# Shaping a minibinder to an ESAT-6-like protein

The target is an ESAT-6-like protein from Micromonosporaceae. Its site is largely helical, mixing leucines and aromatic rings with polar and charged side chains.

Target sequence: MEHGVLVVNFAALQQASADIQRALNTLESQLGQLERDAAPLVATWSGEAQQAYEQRQARWRNASQDLQAMLRDIKVAVDESAADYLDTEKKNVGLFQ

Starting 92-residue minibinder: MPESDFEQAKKIFRKQIRSVKRDKGMSHEVRKTVLLFFIDDFGPFMRADQLEELKEIAKKDLKDFPKLAKDIMRILEVAIEKAKAEEAAAAQ

This is the structural model for those sequences.
């Protein structure tokens, strides 16, 4: 629709949700690998430096957890909206007539 | 950071660069974020000259990904200026 009507594209929204989930899984995997690779290096650091490192890692993990929670909420909302739209479409156009 | 630690950190950085390049499905923003994990974790403990060396590694190893190289080098330039300011303050 060209004249200011928002076109709902549920397939595009569902694909975007899947892409975001893949990105989050990739980020979590890469953070885990960095932590594993860094562990021998960080083990030699002073307590103050090691604590600072661990605080930064915790901030990244917390941000990832928050994004995962938001993604779950978005995915549910998109899936519910798509289902509601399909039910309305069936009533309006008699998809099974 | 001590030179032996910096040598290990460079190996980790190069490994992360290879990892983000190898994954062809990874978006530009995800690649940038993965490399930022490393810079955020280790950059605060590096001297300005060590960070300059990381910038040269990024320039070389990401030449096939020029937009990513530009973004990572810009992030490293910010870290370099912060390290220079801290080193100047410590010298006073």
């Amino acid at each position: 629709m060209e004249h200011g009507v928002l076109v709902v594209n549920f397939a595009a929204l569902q694909q975007a949700s899947a892409d975001i989930q893949r990105a989050l899984n990739t980020l979590e995997s890469q953070l885990g690998q960095l932590e594993r690779d860094a562990a021998p290096l960080v083990a030699t650091w002073s307590g103050e430096a090691q604590q600072a490192y661990e605080q930064r890692q915790a901030r990244w993990r917390n941000a990832s957890q928050d994004l995962q929670a938001m993604l779950r909420d978005i995915k549910v909302a998109v899936d519910e909206s798509a289902a509601d739209y399909l039910d309305t479409e069936k009533k309006n156009v008699g998809l099974f007539q | 950071m001590p030179e032996s630690d910096f040598e290990q950190a460079k190996k980790i950085f190069r490994k992360q660069i290879r990892s983000v390049k190898r994954d062809k499905g990874m978006s530009h923003e995800v690649r940038k974020t993965v490399l930022l994990f490393f810079i955020d974790d280790f950059g605060p403990f590096m001297r300005a000259d060590q960070l300059e060396e990381l910038k040269e590694i990024a320039k070389k190893d990401l030449k096939d990904f020029p937009k990513l190289a530009k973004d990572i080098m810009r992030i490293l330039e910010v870290a370099i200026e912060k390290a220079k300011a801290e080193e100047a303050a410590a010298a006073q």

All structures here are computed, as are the effects on binding judged from them; nothing is measured. Each trial alters the template, meaning the best design so far, and is compared with it.

## Around the target's Trp60

Trial 1. Binder Thr33 touches target Leu27, and binder Phe37 touches target Leu27, Leu31 and Trp60. Could T33I and F37M cost the binder some grip?

Result: No, the predicted grip tightens, and this becomes the template. Ile33 adds target Trp60, while Met37 trades Leu27 for Gln30. A greasier side chain beside a flexible one may fit this surface better, though their contributions cannot be separated.

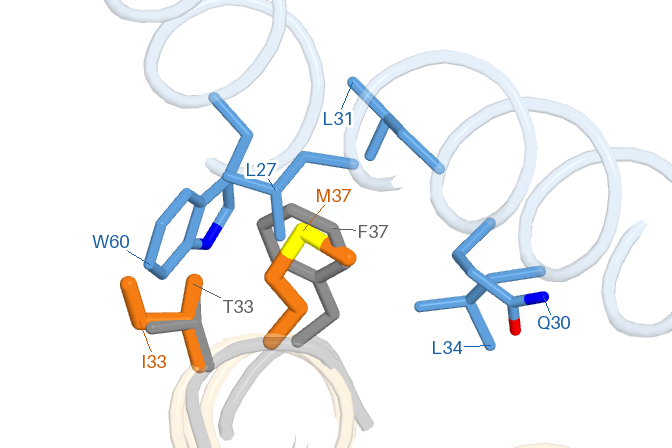
F37M and T33I near target Leu27, Leu31 and Trp60, with old side chains gray, new ones orange and target residues blue. Each close-up shows one of several predicted models, with close polar atoms joined by dashes; some don't hold up in repeat predictions, and the text doesn't count them.

Trial 2. Binder Leu36 touches target Trp60, binder Asp40 bonds with target Arg56 and Trp60, and binder Phe45 contacts target Trp45, Ala49, Ala52 and Tyr53. How do L36W, D40F and F45L affect predicted affinity?

Result: It falls. Trp36 still meets Trp60, but Phe40 loses the Arg56 salt bridge and Trp60 hydrogen bond, and Leu45 reaches only Trp45. Either loss could be responsible.

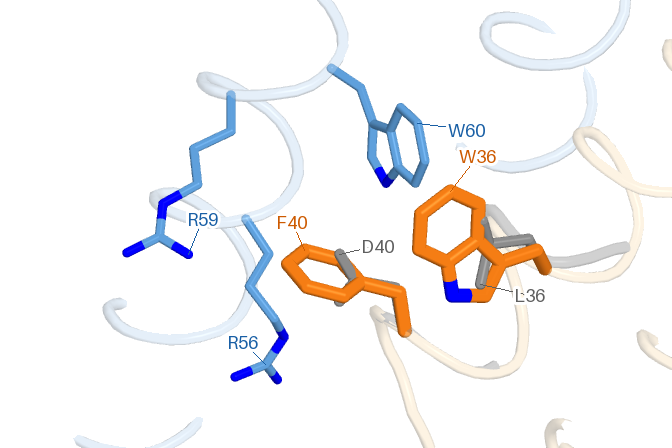
D40F and L36W beside target Arg56, Arg59 and Trp60.

## Helix 1 and its neighbours

Trial 3. Binder Gln8 rests on target Leu41, which binder Ala9 grazes, and binder Ile12 lies against target Asp37. Would Q8M, A9T and I12V make a stronger or weaker binder?

Result: Weaker, by prediction. All keep their partners, but binder Asp5 loses a hydrogen bond to target Trp45. The smaller valine and altered neighbours may shift how helix 1 sits.

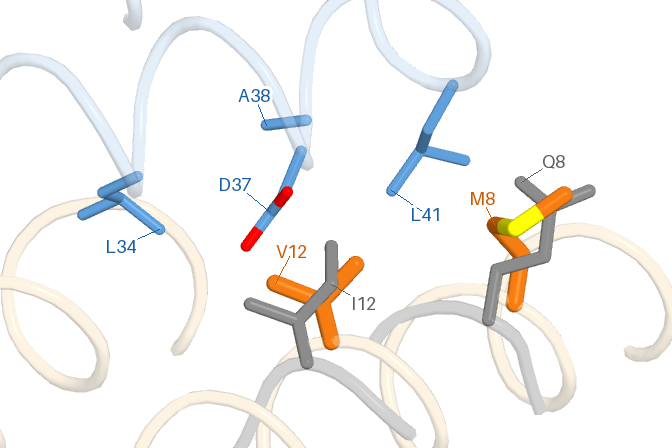
I12V and Q8M near target Asp37 and Leu41.

Trial 4. Binder Gln16 skims target Leu34, and binder Ile33 contacts target Leu27 and Trp60. In brief, what should we expect of Q16I and I33A?

Result: They are expected to diminish binding. Ile16 remains marginal, and Ala33 hardly reaches either partner, probably leaving a hydrophobic gap.

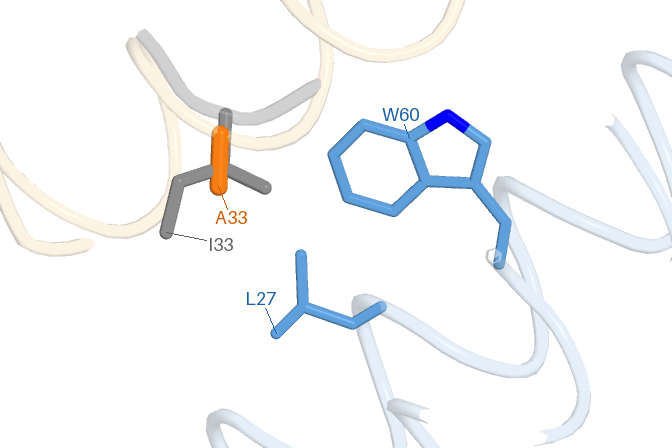
I33A with target Leu27 and Trp60.

## The patch at the target's Trp45 and Tyr53

Trial 5. Binder Asp41 touches target Tyr53 and Gln57, binder Phe42 spans target Ala38, Leu41, Val42, Trp45 and Tyr53, and binder Phe45 covers the adjoining patch. Could D41Q, F42L and F45Y loosen the hold?

Result: No, the modelled hold stays about the same, and the template stands. Leu42 keeps only target Leu41 and Tyr53, but Gln41 reaches Trp60 and Tyr45 hydrogen-bonds to the backbone of Ala49 and Tyr53. Gains may offset losses.

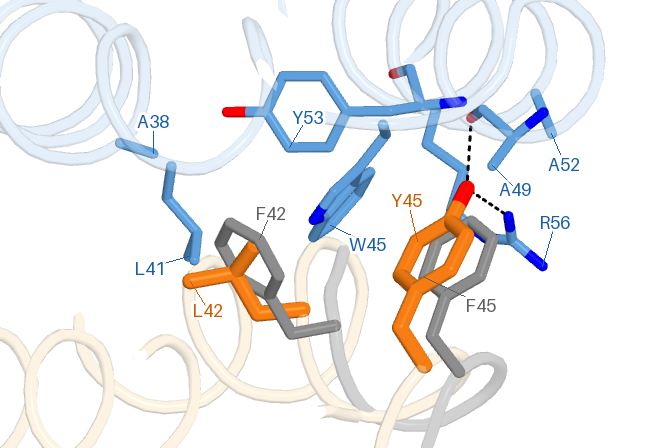
F42L and F45Y near target Trp45, Ala49 and Tyr53.

Trial 6. Binder Ile12 meets target Asp37, and binder Phe42 lies across the target's Ala38-to-Tyr53 patch. What happens to predicted affinity with I12Y and F42I?

Result: It falls sharply. The binder cannot be placed reliably, so no contacts can explain why. A bulky tyrosine or an isoleucine branching close to the backbone might disturb the fit.

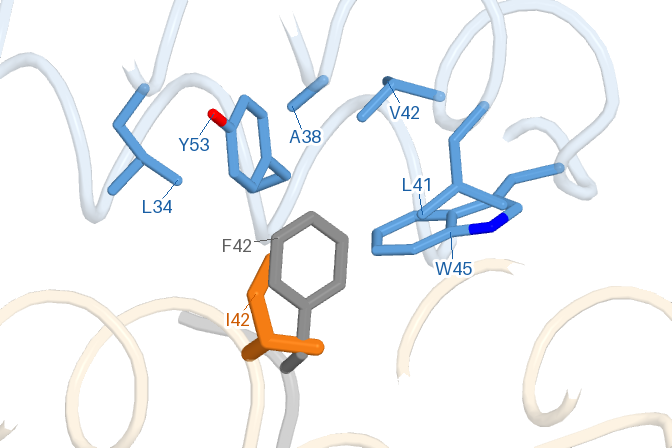
F42I with target Ala38, Leu41, Trp45 and Tyr53.

## The middle of helix 2

Trial 7. Binder Ser19 hydrogen-bonds to target Gln30, binder Met37 contacts target Gln30, Leu31 and Trp60, and binder Pro44 leans on target Arg56. Stronger or weaker with S19Q, M37L and P44A?

Result: Much weaker in the prediction. Gln19 keeps the bond, but Leu37 loses Gln30, Ala44 scarcely meets Arg56, and binder Ile33 leaves Trp60. Packing seems to loosen in several places.

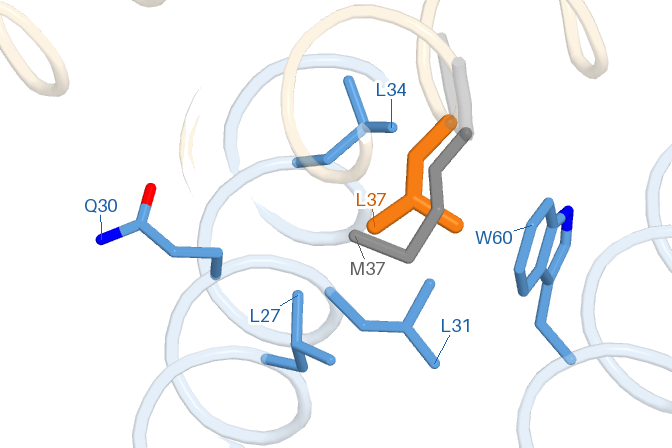
M37L among target Gln30, Leu31 and Trp60.

Trial 8. Binder Val34 touches target Gln30, binder Leu36 target Trp60, and binder Asp41 target Tyr53 and Gln57. What is the expected effect of V34S, L36V and D41L?

Result: They are expected to enhance binding, and all enter the template. Ser34 and Val36 keep their partners, while binder Leu41 adds target Leu34, Arg56 and Trp60. Replacing a charge with a hydrocarbon in this largely nonpolar pocket plausibly helps, although that change is not tested alone.

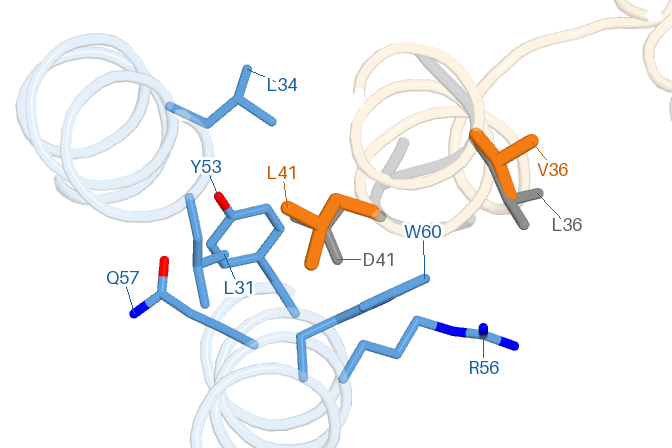
D41L and L36V near target Leu34, Tyr53 and Trp60.

## Polar partners and nearby packing

Trial 9. Binder Asp5 hydrogen-bonds to target Trp45, binder Lys15 pairs with target Asp37, and binder Phe45 covers target Trp45, Ala49, Ala52 and Tyr53. Could D5A, K15F and F45I cost some grip?

Result: Yes, the computed grip loosens. Ala5 and Phe15 give up those polar bonds, and Ile45 retains only Trp45. Like leucine earlier, isoleucine seems unable to replace the ring's broad face.

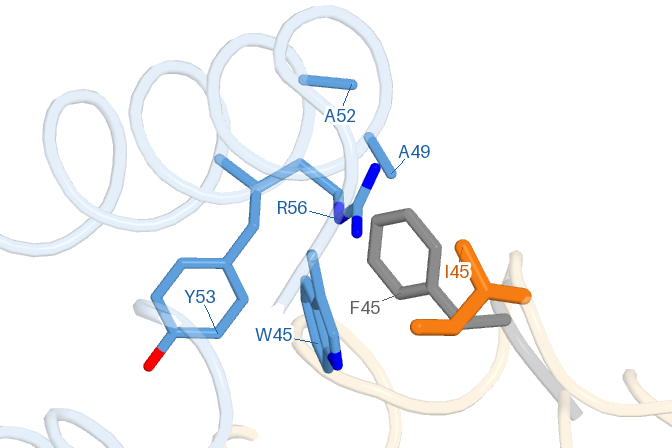
F45I beside target Trp45, Ala49, Ala52 and Tyr53.

Trial 10. Binder Ile12 rests against target Asp37, and binder Ser19 hydrogen-bonds to target Gln30. How does predicted affinity respond to I12N and S19F?

Result: It drops. Asn12 still meets Asp37, but Phe19 touches Gln30 without bonding, and binder Phe42 loses target Leu41. The missing bond or reduced hydrophobic bulk at position 12 may matter.

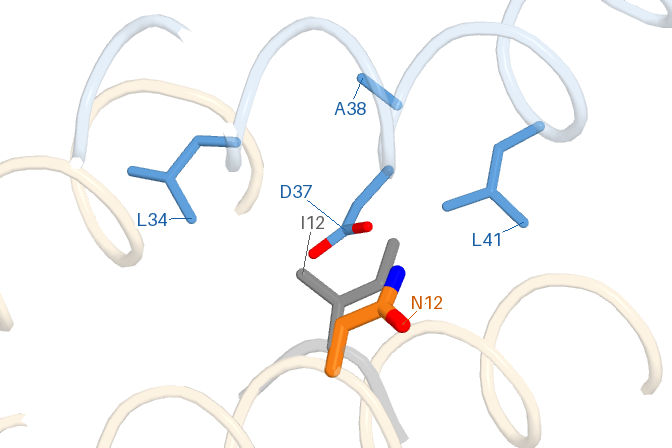
I12N near target Leu34, Asp37 and Ala38.

Trial 11. Binder Ser19 bonds to target Gln30, binder Ile33 touches target Leu27 and Trp60, and binder Leu41 sits among target Leu34, Tyr53, Arg56, Gln57 and Trp60. Would S19H, I33Y and L41Y strengthen or weaken the binder?

Result: They are predicted to weaken it greatly. His19 keeps the bond and Tyr41 gains one to target Glu35, but Tyr33 loses Trp60 and Tyr41 loses Arg56. The rings may be too large for these positions.

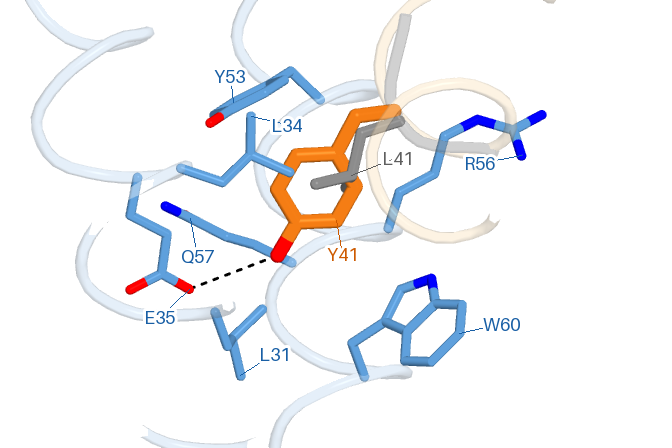
L41Y among target Leu34, Glu35, Tyr53 and Trp60.

Trial 12. Binder Gln16 brushes target Gln30 and Leu34, while binder Asp40 now forms salt bridges with target Arg56 and Arg59 and hydrogen-bonds to Trp60. What should Q16M and D40F do?

Result: They are expected to reduce binding. Met16 settles against Leu34, but Phe40 forfeits those side-chain bonds. Added packing apparently cannot replace an acid beside the arginines.

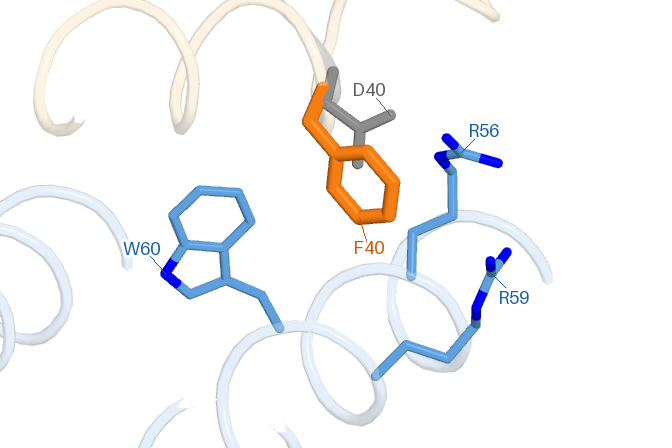
D40F facing target Arg56, Arg59 and Trp60.

## Core and rim

Trial 13. Binder Asp5 bonds to target Trp45, and binder Met37 nestles against target Gln30, Leu31 and Trp60. Could D5M and M37W slacken the grip?

Result: Yes, the predicted grip slackens greatly. Met5 touches Trp45 without the bond. Trp37 adds target Leu27, but binder Ile33 loses Trp60, suggesting that the large ring crowds its neighbours.

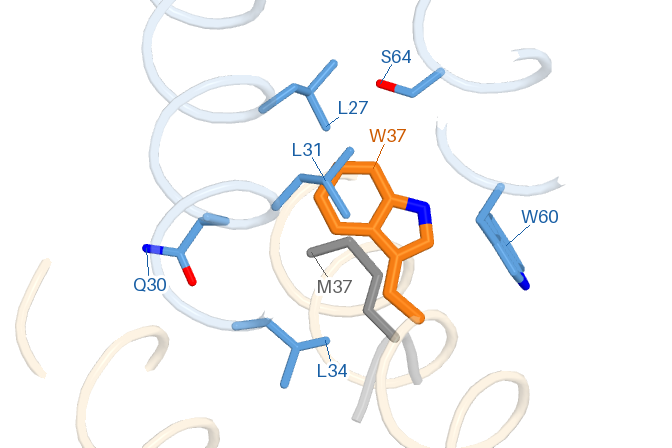
M37W among target Leu27, Gln30, Leu31 and Trp60.

Trial 14. Binder Leu41 fills the pocket between target Leu34 and Trp60, and binder Phe42 touches target Ala38, Leu41, Trp45 and Tyr53. How do L41I and F42L affect predicted affinity?

Result: It holds roughly steady, and the template is kept. Ile41 loses Leu34, and Leu42 loses Ala38 and Trp45. Both remain hydrophobic and against Tyr53, which may suffice.

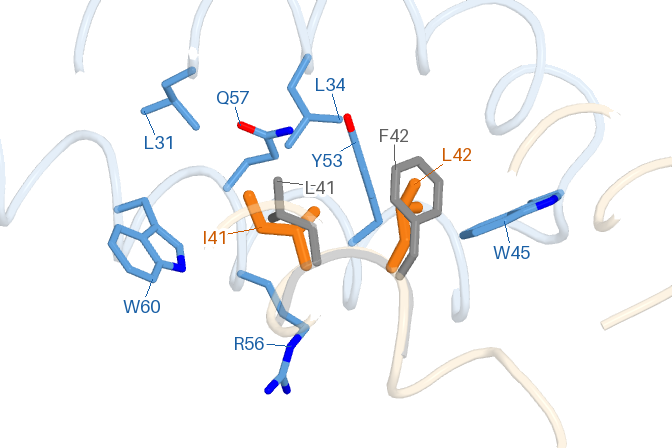
L41I and F42L near target Leu34, Trp45, Tyr53 and Trp60.

Trial 15. Binder Asp5 touches target Leu41 and bonds to Trp45, while binder Asp23, in a loop, grazes target Thr26. Stronger or weaker with D5L and D23Y?

Result: Weaker, as modelled. Tyr23 rests on Thr26, but Leu5 keeps only target Leu41. Losing the Trp45 hydrogen bond is a plausible cause.

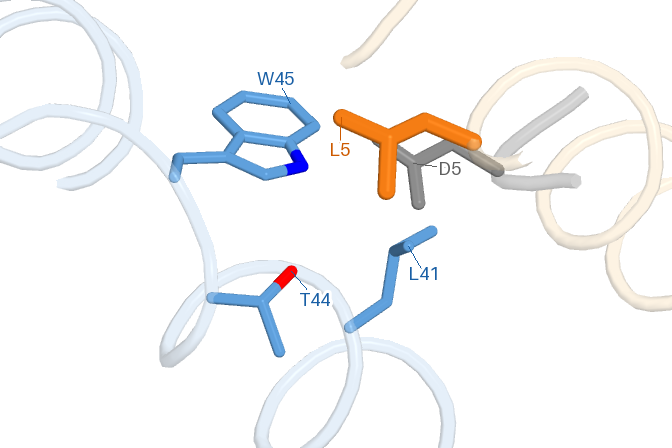
D5L near target Leu41, Thr44 and Trp45.

Trial 16. Binder Met1 touches target Trp45, binder Asp40 pairs with target Arg56 and Arg59, and binder Phe42 spans the Ala38-to-Tyr53 patch. What should we expect of M1Y, D40Y and F42I?

Result: They are expected to diminish binding severely. Tyr1 stays on Trp45, but Tyr40 loses the salt bridges and Ile42 keeps only Tyr53. Charge pairing and packing probably suffer together.

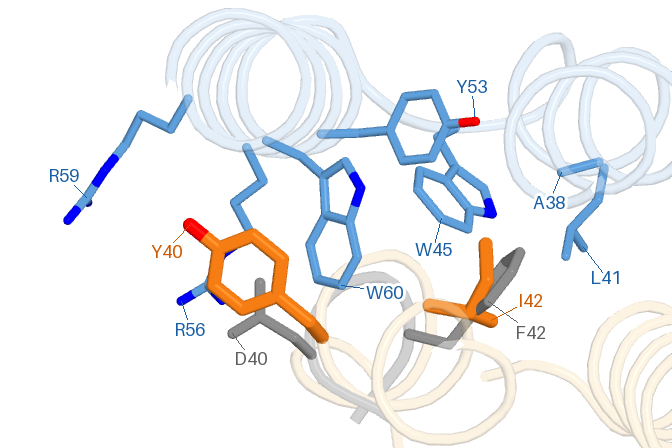
D40Y and F42I near target Trp45, Tyr53, Arg56 and Arg59.

## What this target wants

The best design comes from trial 8. It carries T33I, V34S, L36V, F37M and D41L, and is predicted to bind far better than the start.

Final sequence: MPESDFEQAKKIFRKQIRSVKRDKGMSHEVRKISLVMFIDLFGPFMRADQLEELKEIAKKDLKDFPKLAKDIMRILEVAIEKAKAEEAAAAQ

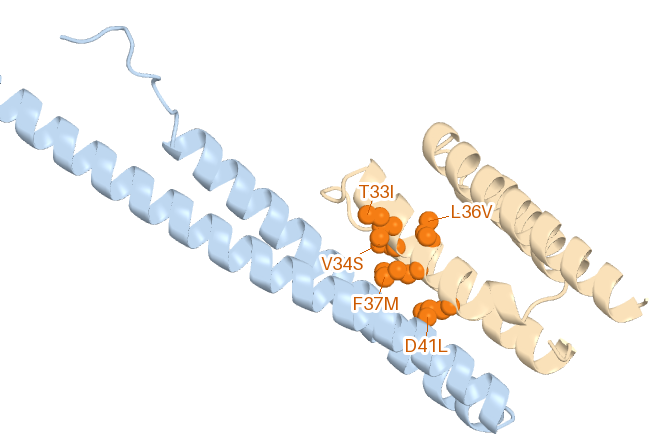
The whole final complex, with the target pale blue, the binder pale orange and side chains differing from the start as orange spheres.

Because changes come in groups, each preference is an inference. The predictions favor moderately sized hydrophobic side chains along binder helix 2: Ile33 and Met37 against the target's Leu27, Leu31 and Trp60 surface, and leucine or isoleucine at 41 by target Tyr53. Binder position 42 accepts phenylalanine or leucine, while 45 seems to need an aromatic ring over target Trp45 and Ala49.

Around this core, they favor binder Asp40 facing the target's arginines and Trp60, Asp5 bonding to target Trp45, Ile12 and Lys15 against target Asp37, and Ser19 bonding to target Gln30.

They discourage tyrosine at binder positions 33 and 41, alanine at 33, leucine or tryptophan at 37, isoleucine at 42, and trading either aspartate's polar bonds for extra packing.